Target, the Cryptic POLO box 1 domain of the kinase PLK4 from Aedes aegypti: KKRLDIPPLNTARLLPNRHKTKNAILSIRSSGEVVLEFIKFKTRYKENRVVDVCRISSDGLRFVLYHPDGGKGVPIEEEPPDLPPGGADSIFSYENLPEKHWKKYQYAARFVQMVKAK

Starting design, a 93-residue minibinder: MRNEIKNLKEDLISVKERIKKSLSSETPLSFMIVLLVTLMIVDESDDEEFKKAVYAVLQEFADAEKRPGGVPKSEQISIADKLIEILEKKLAQ

Folding the sequences together gives this model.
């Protein structure tokens, strides 16, 4: 109704990891940052490209969203795409995260829980 | 819109195969990640009945995870079979 109903994620003491799938790449960086890279097939380029990136701080309190190359996407690499020169499209605190971004936060939180359980 | 429909069908076909593969000798994390990716793909659909069916099965898995000892392989297979059936029904539309 006004707030995300799950507690903030936390990656303290988790080792870095990276899980590539056809549709998304899920990772925890050495900094503890959680990164979700969303992949779409781009017919113009005839390849899968990273079109959205969501980064969440290790303490779960900062949410950053950007769209590489203005939404055209960038090729899949071993590292997540850098922020565009003009900065992120959206930066929010956990407390003020708009409802339209709750699912992305929830995917990241679920991923962290899965990693903790192993 | 037509490209979006084709992309969803191709994504559903692909994830159905990954669900099957994740049951083999893979770690429990592999199956759990495939379930999460399935949710990501399904969330993009505007078919509410399809989404509800998938959510119910994923909730069944989430409830099973609350039990000590994790989710037995037999239960993972049951979850996978239910998901695959729902995906195949959607693909047949």
């Amino acid at each position: 109704k006004k707030r995300l109903d799950i507690p903030p994620l936390n990656t303290a003491r988790l080792l870095p990891n990276r899980h590539k799938t056809k549709n998304a790449i899920l990772s925890i960086r050495s900094s503890g940052e959680v990164v979700l890279e969303f992949i779409k097939f781009k017919t113009r380029y005839k390849e899968n490209r990273v079109v959205d990136v969501c980064r969440i701080s290790s303490d779960g309190l900062r949410f950053v969203l950007y769209h590489p190359d203005g939404g055209k996407g960038v090729p899949i690499e071993e590292e997540p795409p850098d922020l565009p020169p003009g900065g992120a499209d959206s930066i929010f605190s956990y407390e003020n995260l708009p409802e339209k971004h709750w699912k992305k936060y929830q995917y990241a939180a679920r991923f962290v829980q899965m990693v903790k359980a192993k | 819109m037509r490209n979006e429909i084709k992309n969803l069908k191709e994504d559903l076909i692909s994830v159905k195969e990954r669900i099957k593969k994740s049951l083999s000798s893979e770690t429990p994390l592999s199956f759990m990640i495939v379930l999460l990716v399935t949710l990501m793909i399904v969330d993009e659909s505007d078919d509410e009945e399809f989404k509800k069916a998938v959510y119910a099965v994923l909730q069944e898995f989430a409830d099973a995870e609350k039990r000590p000892g994790g989710v037995p392989k037999s239960e993972q297979i049951s979850i996978a079979d239910k998901l695959i059936e729902i995906l195949e029904k959607k693909l047949a539309q």

The target site combines a helical surface bearing Lys103, Tyr107, Arg110, Phe111 and Met114 with strands and a loop running through Thr21, Lys22 and Asn23. The binder's second helix makes most of the starting contacts. All structures and binding effects here come from computed models of the complex, not measurements. Each mutant is built on and compared with the incumbent, the best design so far.

What do M32E and D43K do?

Prediction: This mutant is expected to be a far weaker binder. Binder Met32 originally touches target Met114, while Asp43 forms a salt bridge with target Lys103 and a hydrogen bond to Tyr107. Reversing that charge may repel Lys103, but no reliable pose emerges to confirm it.

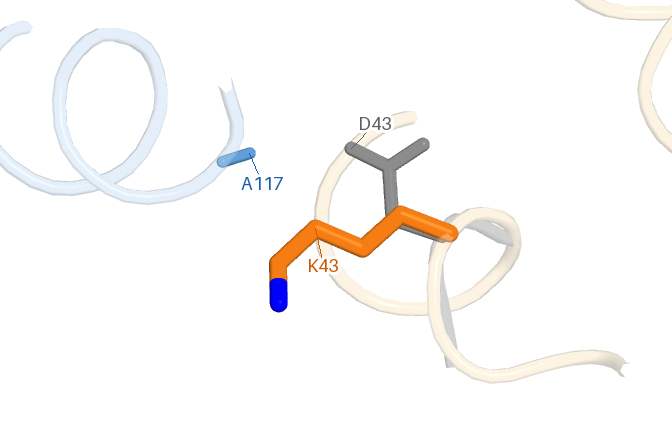
D43K near target Ala117, with the old binder overlaid on the new pose, the old side chain gray, the new orange and the target blue. Throughout, dashed lines are the polar contacts of just the one model drawn; the text goes by what most predictions agree on, which may be fewer bonds.

How do V37I and E65S fare?

Prediction: Binding should be about the same. Binder Ile37 keeps valine's contacts with target Thr21 and Asn23. Ser65 gives up a salt bridge to target Arg110, which therefore seems dispensable.

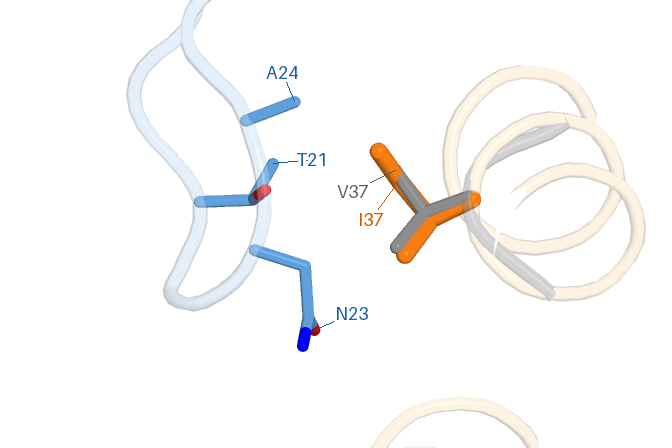
V37I beside target Thr21, Asn23 and Ala24.

What about I33L with D43E?

Prediction: A much weaker binder is expected, and it cannot be placed reliably. Both substitutions preserve chemistry, so shape may matter where binder Ile33 meets target His19, or reach where binder Asp43 meets target Lys103 and Tyr107.

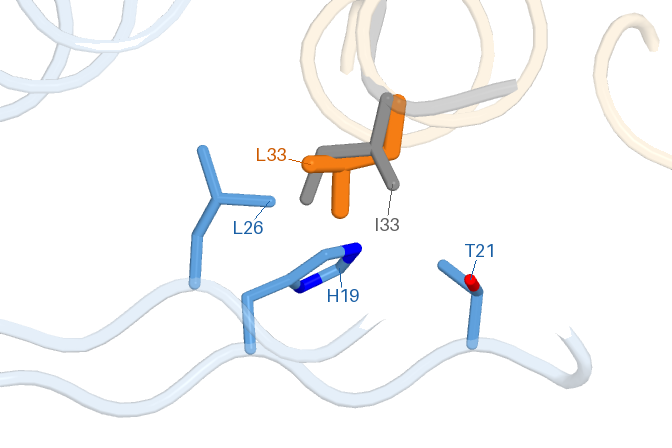
I33L with target His19, Thr21 and Leu26, the old binder overlaid on the new pose.

What follows from S14A and M32K?

Prediction: Expected binding is essentially unchanged. Binder Ala14 rests against target Lys22, which serine only grazes. Lys32 retains methionine's contact with target Met114, plausibly through its long hydrocarbon stem.

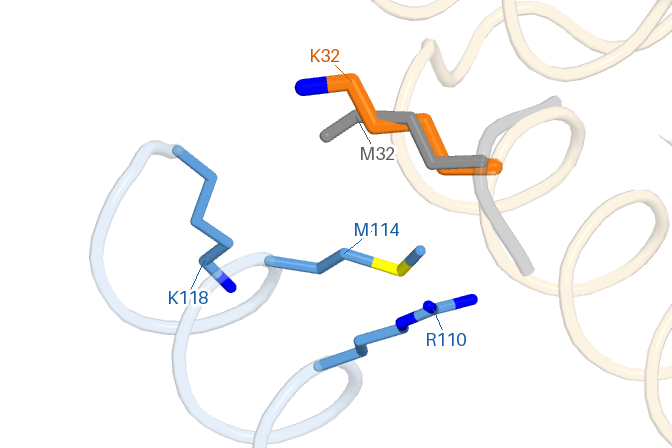
M32K among target Arg110, Met114 and Lys118.

How does V37Q with D43V compare?

Prediction: It is expected to bind far more weakly, and its pose is uncertain. Valine cannot reproduce binder Asp43's polar bonds to target Lys103 and Tyr107, though glutamine replacing Val37 beside target Thr21 may also contribute.

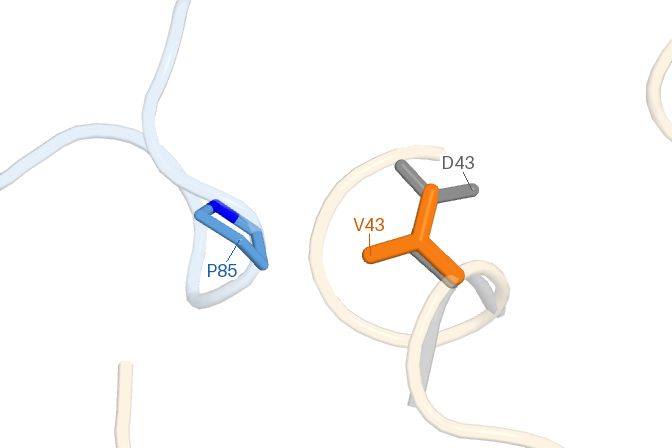
D43V near target Pro85, the old binder overlaid on the new pose.

What happens with M32Y and I41T?

Prediction: The result is expected to be a much weaker binder. Binder Tyr32 still meets target Met114, but Thr41 lacks isoleucine's contact with target Asn23. The pose shifts, and binder Leu29 leaves target Met114 and Lys118. Either the bulky ring or the smaller threonine could be responsible.

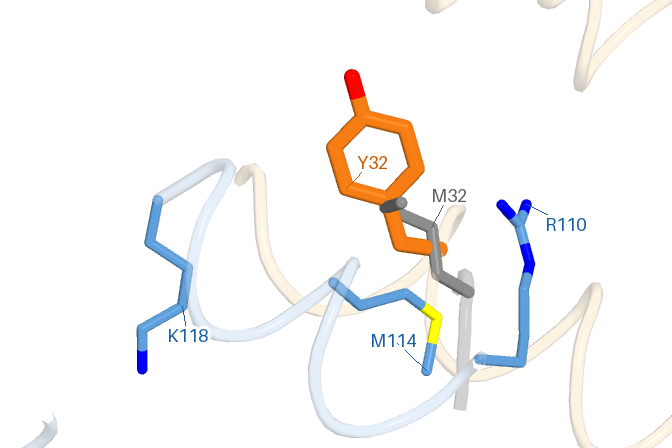
M32Y among target Arg110, Met114 and Lys118.

What do V37F and I41N do?

Prediction: This mutant is expected to be a stronger binder and becomes the incumbent. Binder Phe37 keeps target Thr21 and reaches Ala24, Ile25 and Leu26, a nonpolar patch that may suit its ring. Asn41 still touches target Asn23, whose hydrogen bond to binder Asp11 gives way to one with binder Glu4. Neither substitution can be credited alone.

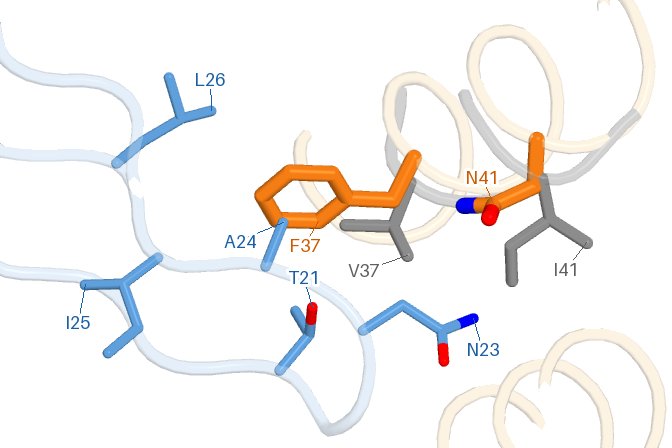
V37F and I41N with target Thr21, Asn23, Ala24, Ile25 and Leu26.

Where do E10D and N41I lead?

Prediction: Far weaker binding is expected. Binder Asp10, shorter than glutamate, loses the salt bridge to target Lys22, perhaps for lack of reach. Ile41 keeps contact with target Asn23, but binder Glu4 and Asn7 lose contacts with that loop.

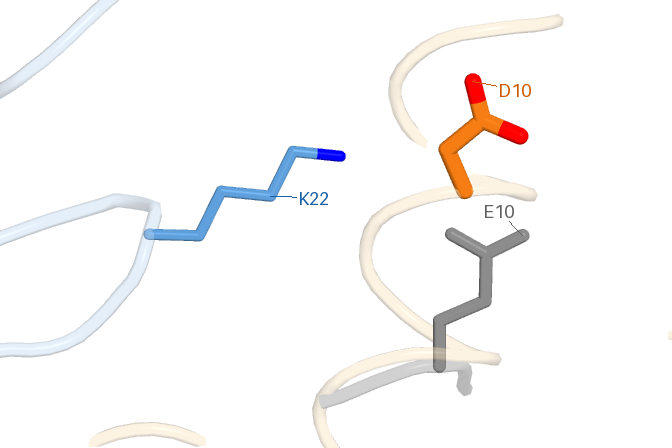
E10D beside target Lys22, the old binder overlaid on the new pose.

What about F31L, T38V and G69S?

Prediction: Together they are expected to make a weaker binder. None of these positions steadily touches the target, before or after. Binder Phe37 loses target Ile25, but the contacts offer no clear explanation.

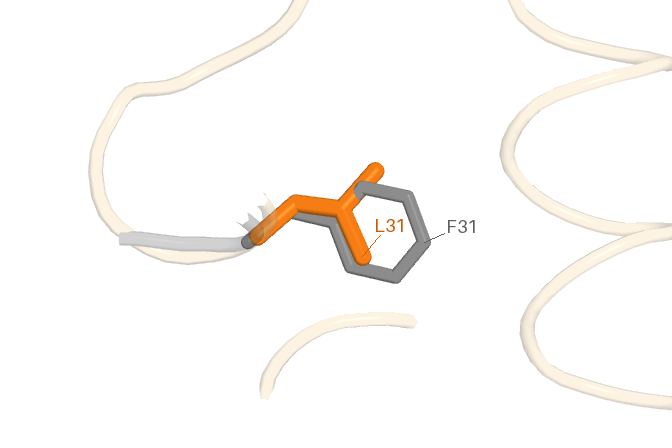
F31L, with no target residue close enough to draw.

How do K20E, M32K and N41I fare?

Prediction: A slightly stronger binder is expected, and all three carry forward. Binder position 20 stays off the interface, Lys32 keeps target Met114, and Ile41 only brushes target Asn23, where asparagine sits closer. These contacts do not explain the small gain.

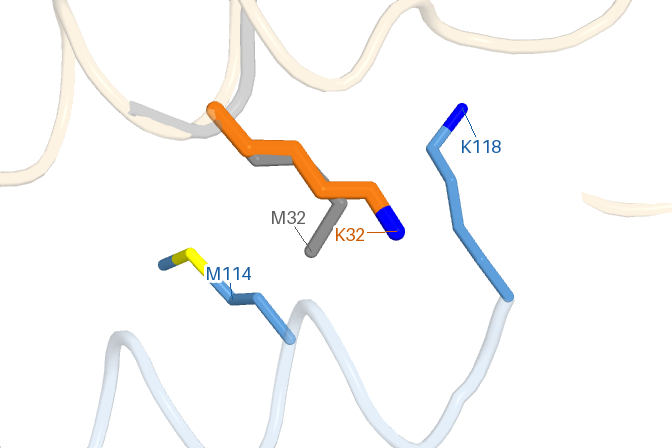
M32K beside target Met114 and Lys118.

What comes of I5V and G69S?

Prediction: Expected binding holds level. Neither binder position has a lasting target contact with either side chain.

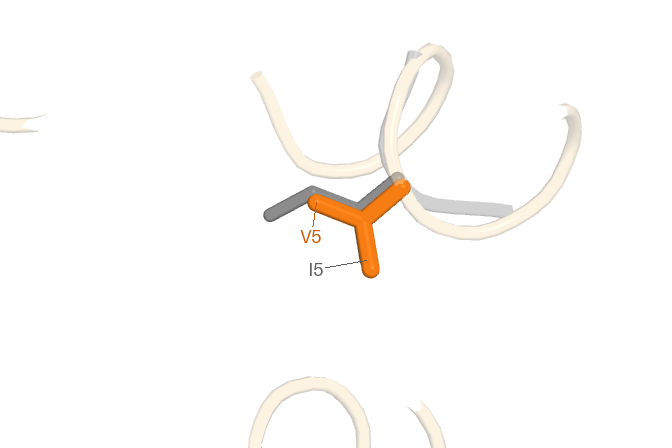
I5V, with no target residue close enough to draw.

What do E4Y and F37Q do?

Prediction: The mutant should bind about as well as the incumbent. Binder Tyr4 keeps the backbone hydrogen bond to target Asn23 but loses the salt bridge to Lys40. Gln37 trades phenylalanine's contacts with target Ala24 and Leu26 for hydrogen bonds to Thr21 and Tyr107, which may compensate.

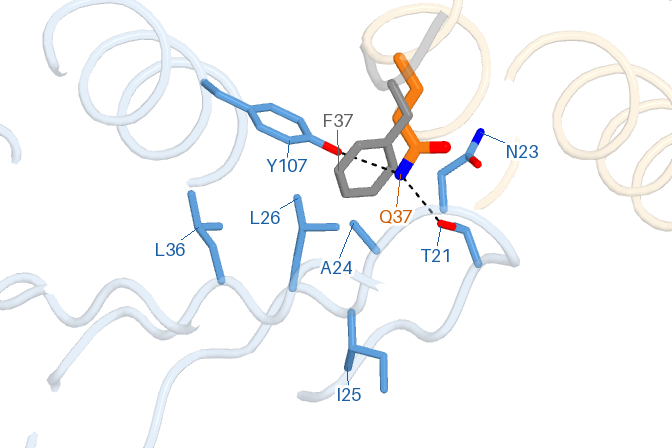
F37Q with target residues including Thr21, Ala24, Leu26 and Tyr107.

How does N7Q with L39E compare?

Prediction: No appreciable change in binding is expected. Binder Gln7 stays on target Lys22 and Asn23, adding hydrogen bonds to the Lys22 backbone and Asn48. Glu39 exchanges leucine's contact with target Tyr107 for a salt bridge to Arg110. Polar gains may offset lost packing.

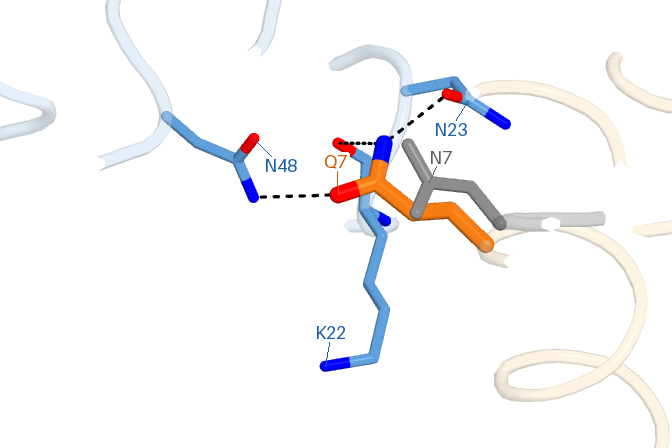
N7Q with target Lys22, Asn23 and Asn48.

What happens with N3F and E4Y?

Prediction: This is expected to be a comparable binder. Binder Phe3 lies against target Phe41, which asparagine hardly reaches, while Tyr4 keeps target Asn23 but forfeits the salt bridge to Lys40. The effects may cancel.

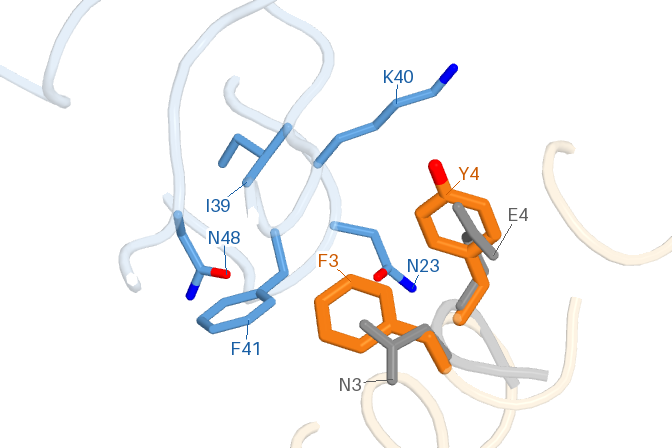
E4Y and N3F with target residues including Asn23, Lys40 and Phe41.

What follows from N3W, I33Q and F37S?

Prediction: The mutant is expected to be a far weaker binder, with no dependable pose. In the incumbent, Ile33 covers target His19 and Phe111, and Phe37 covers target Thr21, Ala24 and Leu26. Making both polar probably sacrifices packing, although the bulky tryptophan could also interfere.

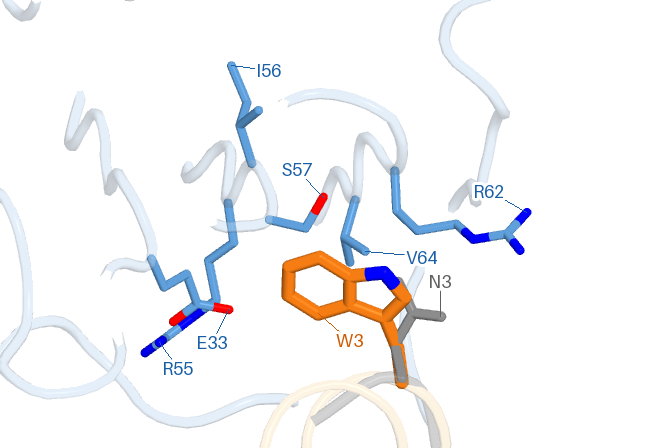
N3W near target residues including Arg55, Ile56 and Arg62, the old binder overlaid on the new pose.

Where do N3E and F37V lead?

Prediction: They are expected to give a stronger binder, which becomes the incumbent. Binder Glu3 settles against target Phe41, and neighbouring Glu4 gains packing against target Lys40. Val37 keeps target Thr21 and Ala24 but not Leu26. Extra negative charge near Lys40 may help, though the two substitutions are not tested separately.

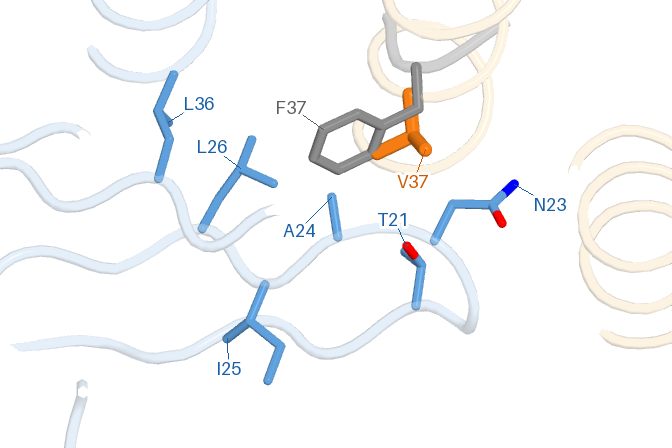
F37V with target residues including Thr21, Ala24 and Leu26.

How do L36G and D43E fare?

Prediction: Weaker binding is expected. Glycine removes the binder side chain nestled among target Tyr107, Arg110, Phe111 and Met114, and may loosen the helix. Binder Glu43 keeps the salt bridge to target Lys103 but loses the hydrogen bond to Tyr107. New backbone hydrogen bonds to Tyr107 apparently fail to compensate.

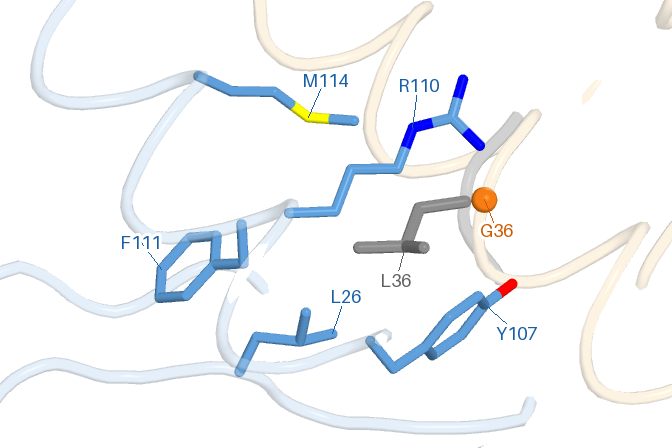
L36G among target Leu26, Tyr107, Arg110, Phe111 and Met114.

What about K6E and T27V?

Prediction: Binding should stay much the same, and the incumbent remains. Neither binder position engages the target steadily, before or after.

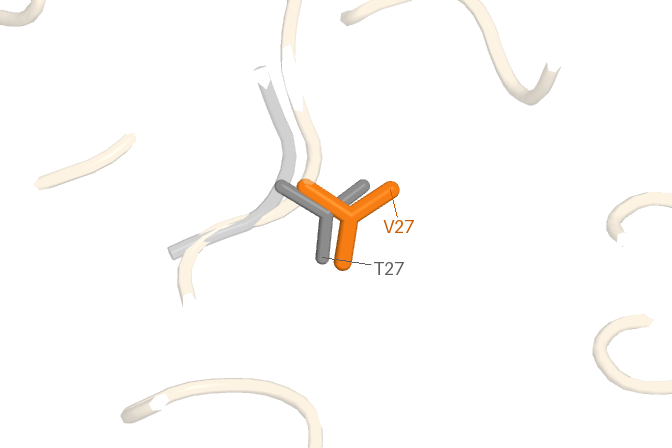
T27V, with no target residue close enough to draw.

Which design is best overall?

It is the incumbent reached through N3E and F37V: MREEIKNLKEDLISVKERIEKSLSSETPLSFKIVLLVTLMIVDESDDEEFKKAVYAVLQEFADAEKRPGGVPKSEQISIADKLIEILEKKLAQ

It is expected to be a far stronger binder than the start, with a confidently modelled interface. Its net substitutions are N3E, K20E and M32K, since positions 37 and 41 return to their original residues.

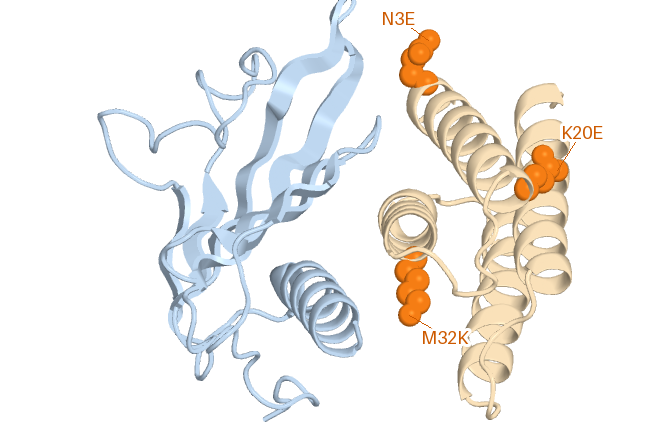
The final complex, with the target pale blue, the binder pale orange and side chains that differ from the start as orange spheres.

What does this target want from a binder?

The predictions favor a largely nonpolar face on the binder's second helix: Leu29 and Ile33 over target His19, Leu36 between target Tyr107 and Met114, and Met40 against target Phe38 and Tyr107. Binder Asp43 adds a short acid that bonds to both target Lys103 and Tyr107. Position 32 accepts flexible methionine or lysine, while position 37 accommodates valine, isoleucine, phenylalanine or glutamine in the backgrounds tried.

On the first helix, they favor acidic and polar side chains, with Glu3, Glu4, Asn7, Glu10 and Asp11 facing the target's Thr21 to Asn23 loop, Lys40 and Phe41.

They argue against replacing binder Asp43 or Ile33, shortening Glu10, stripping away Leu36, or pairing Tyr32 with Thr41. Each warning rests on combined substitutions, so individual blame remains an inference.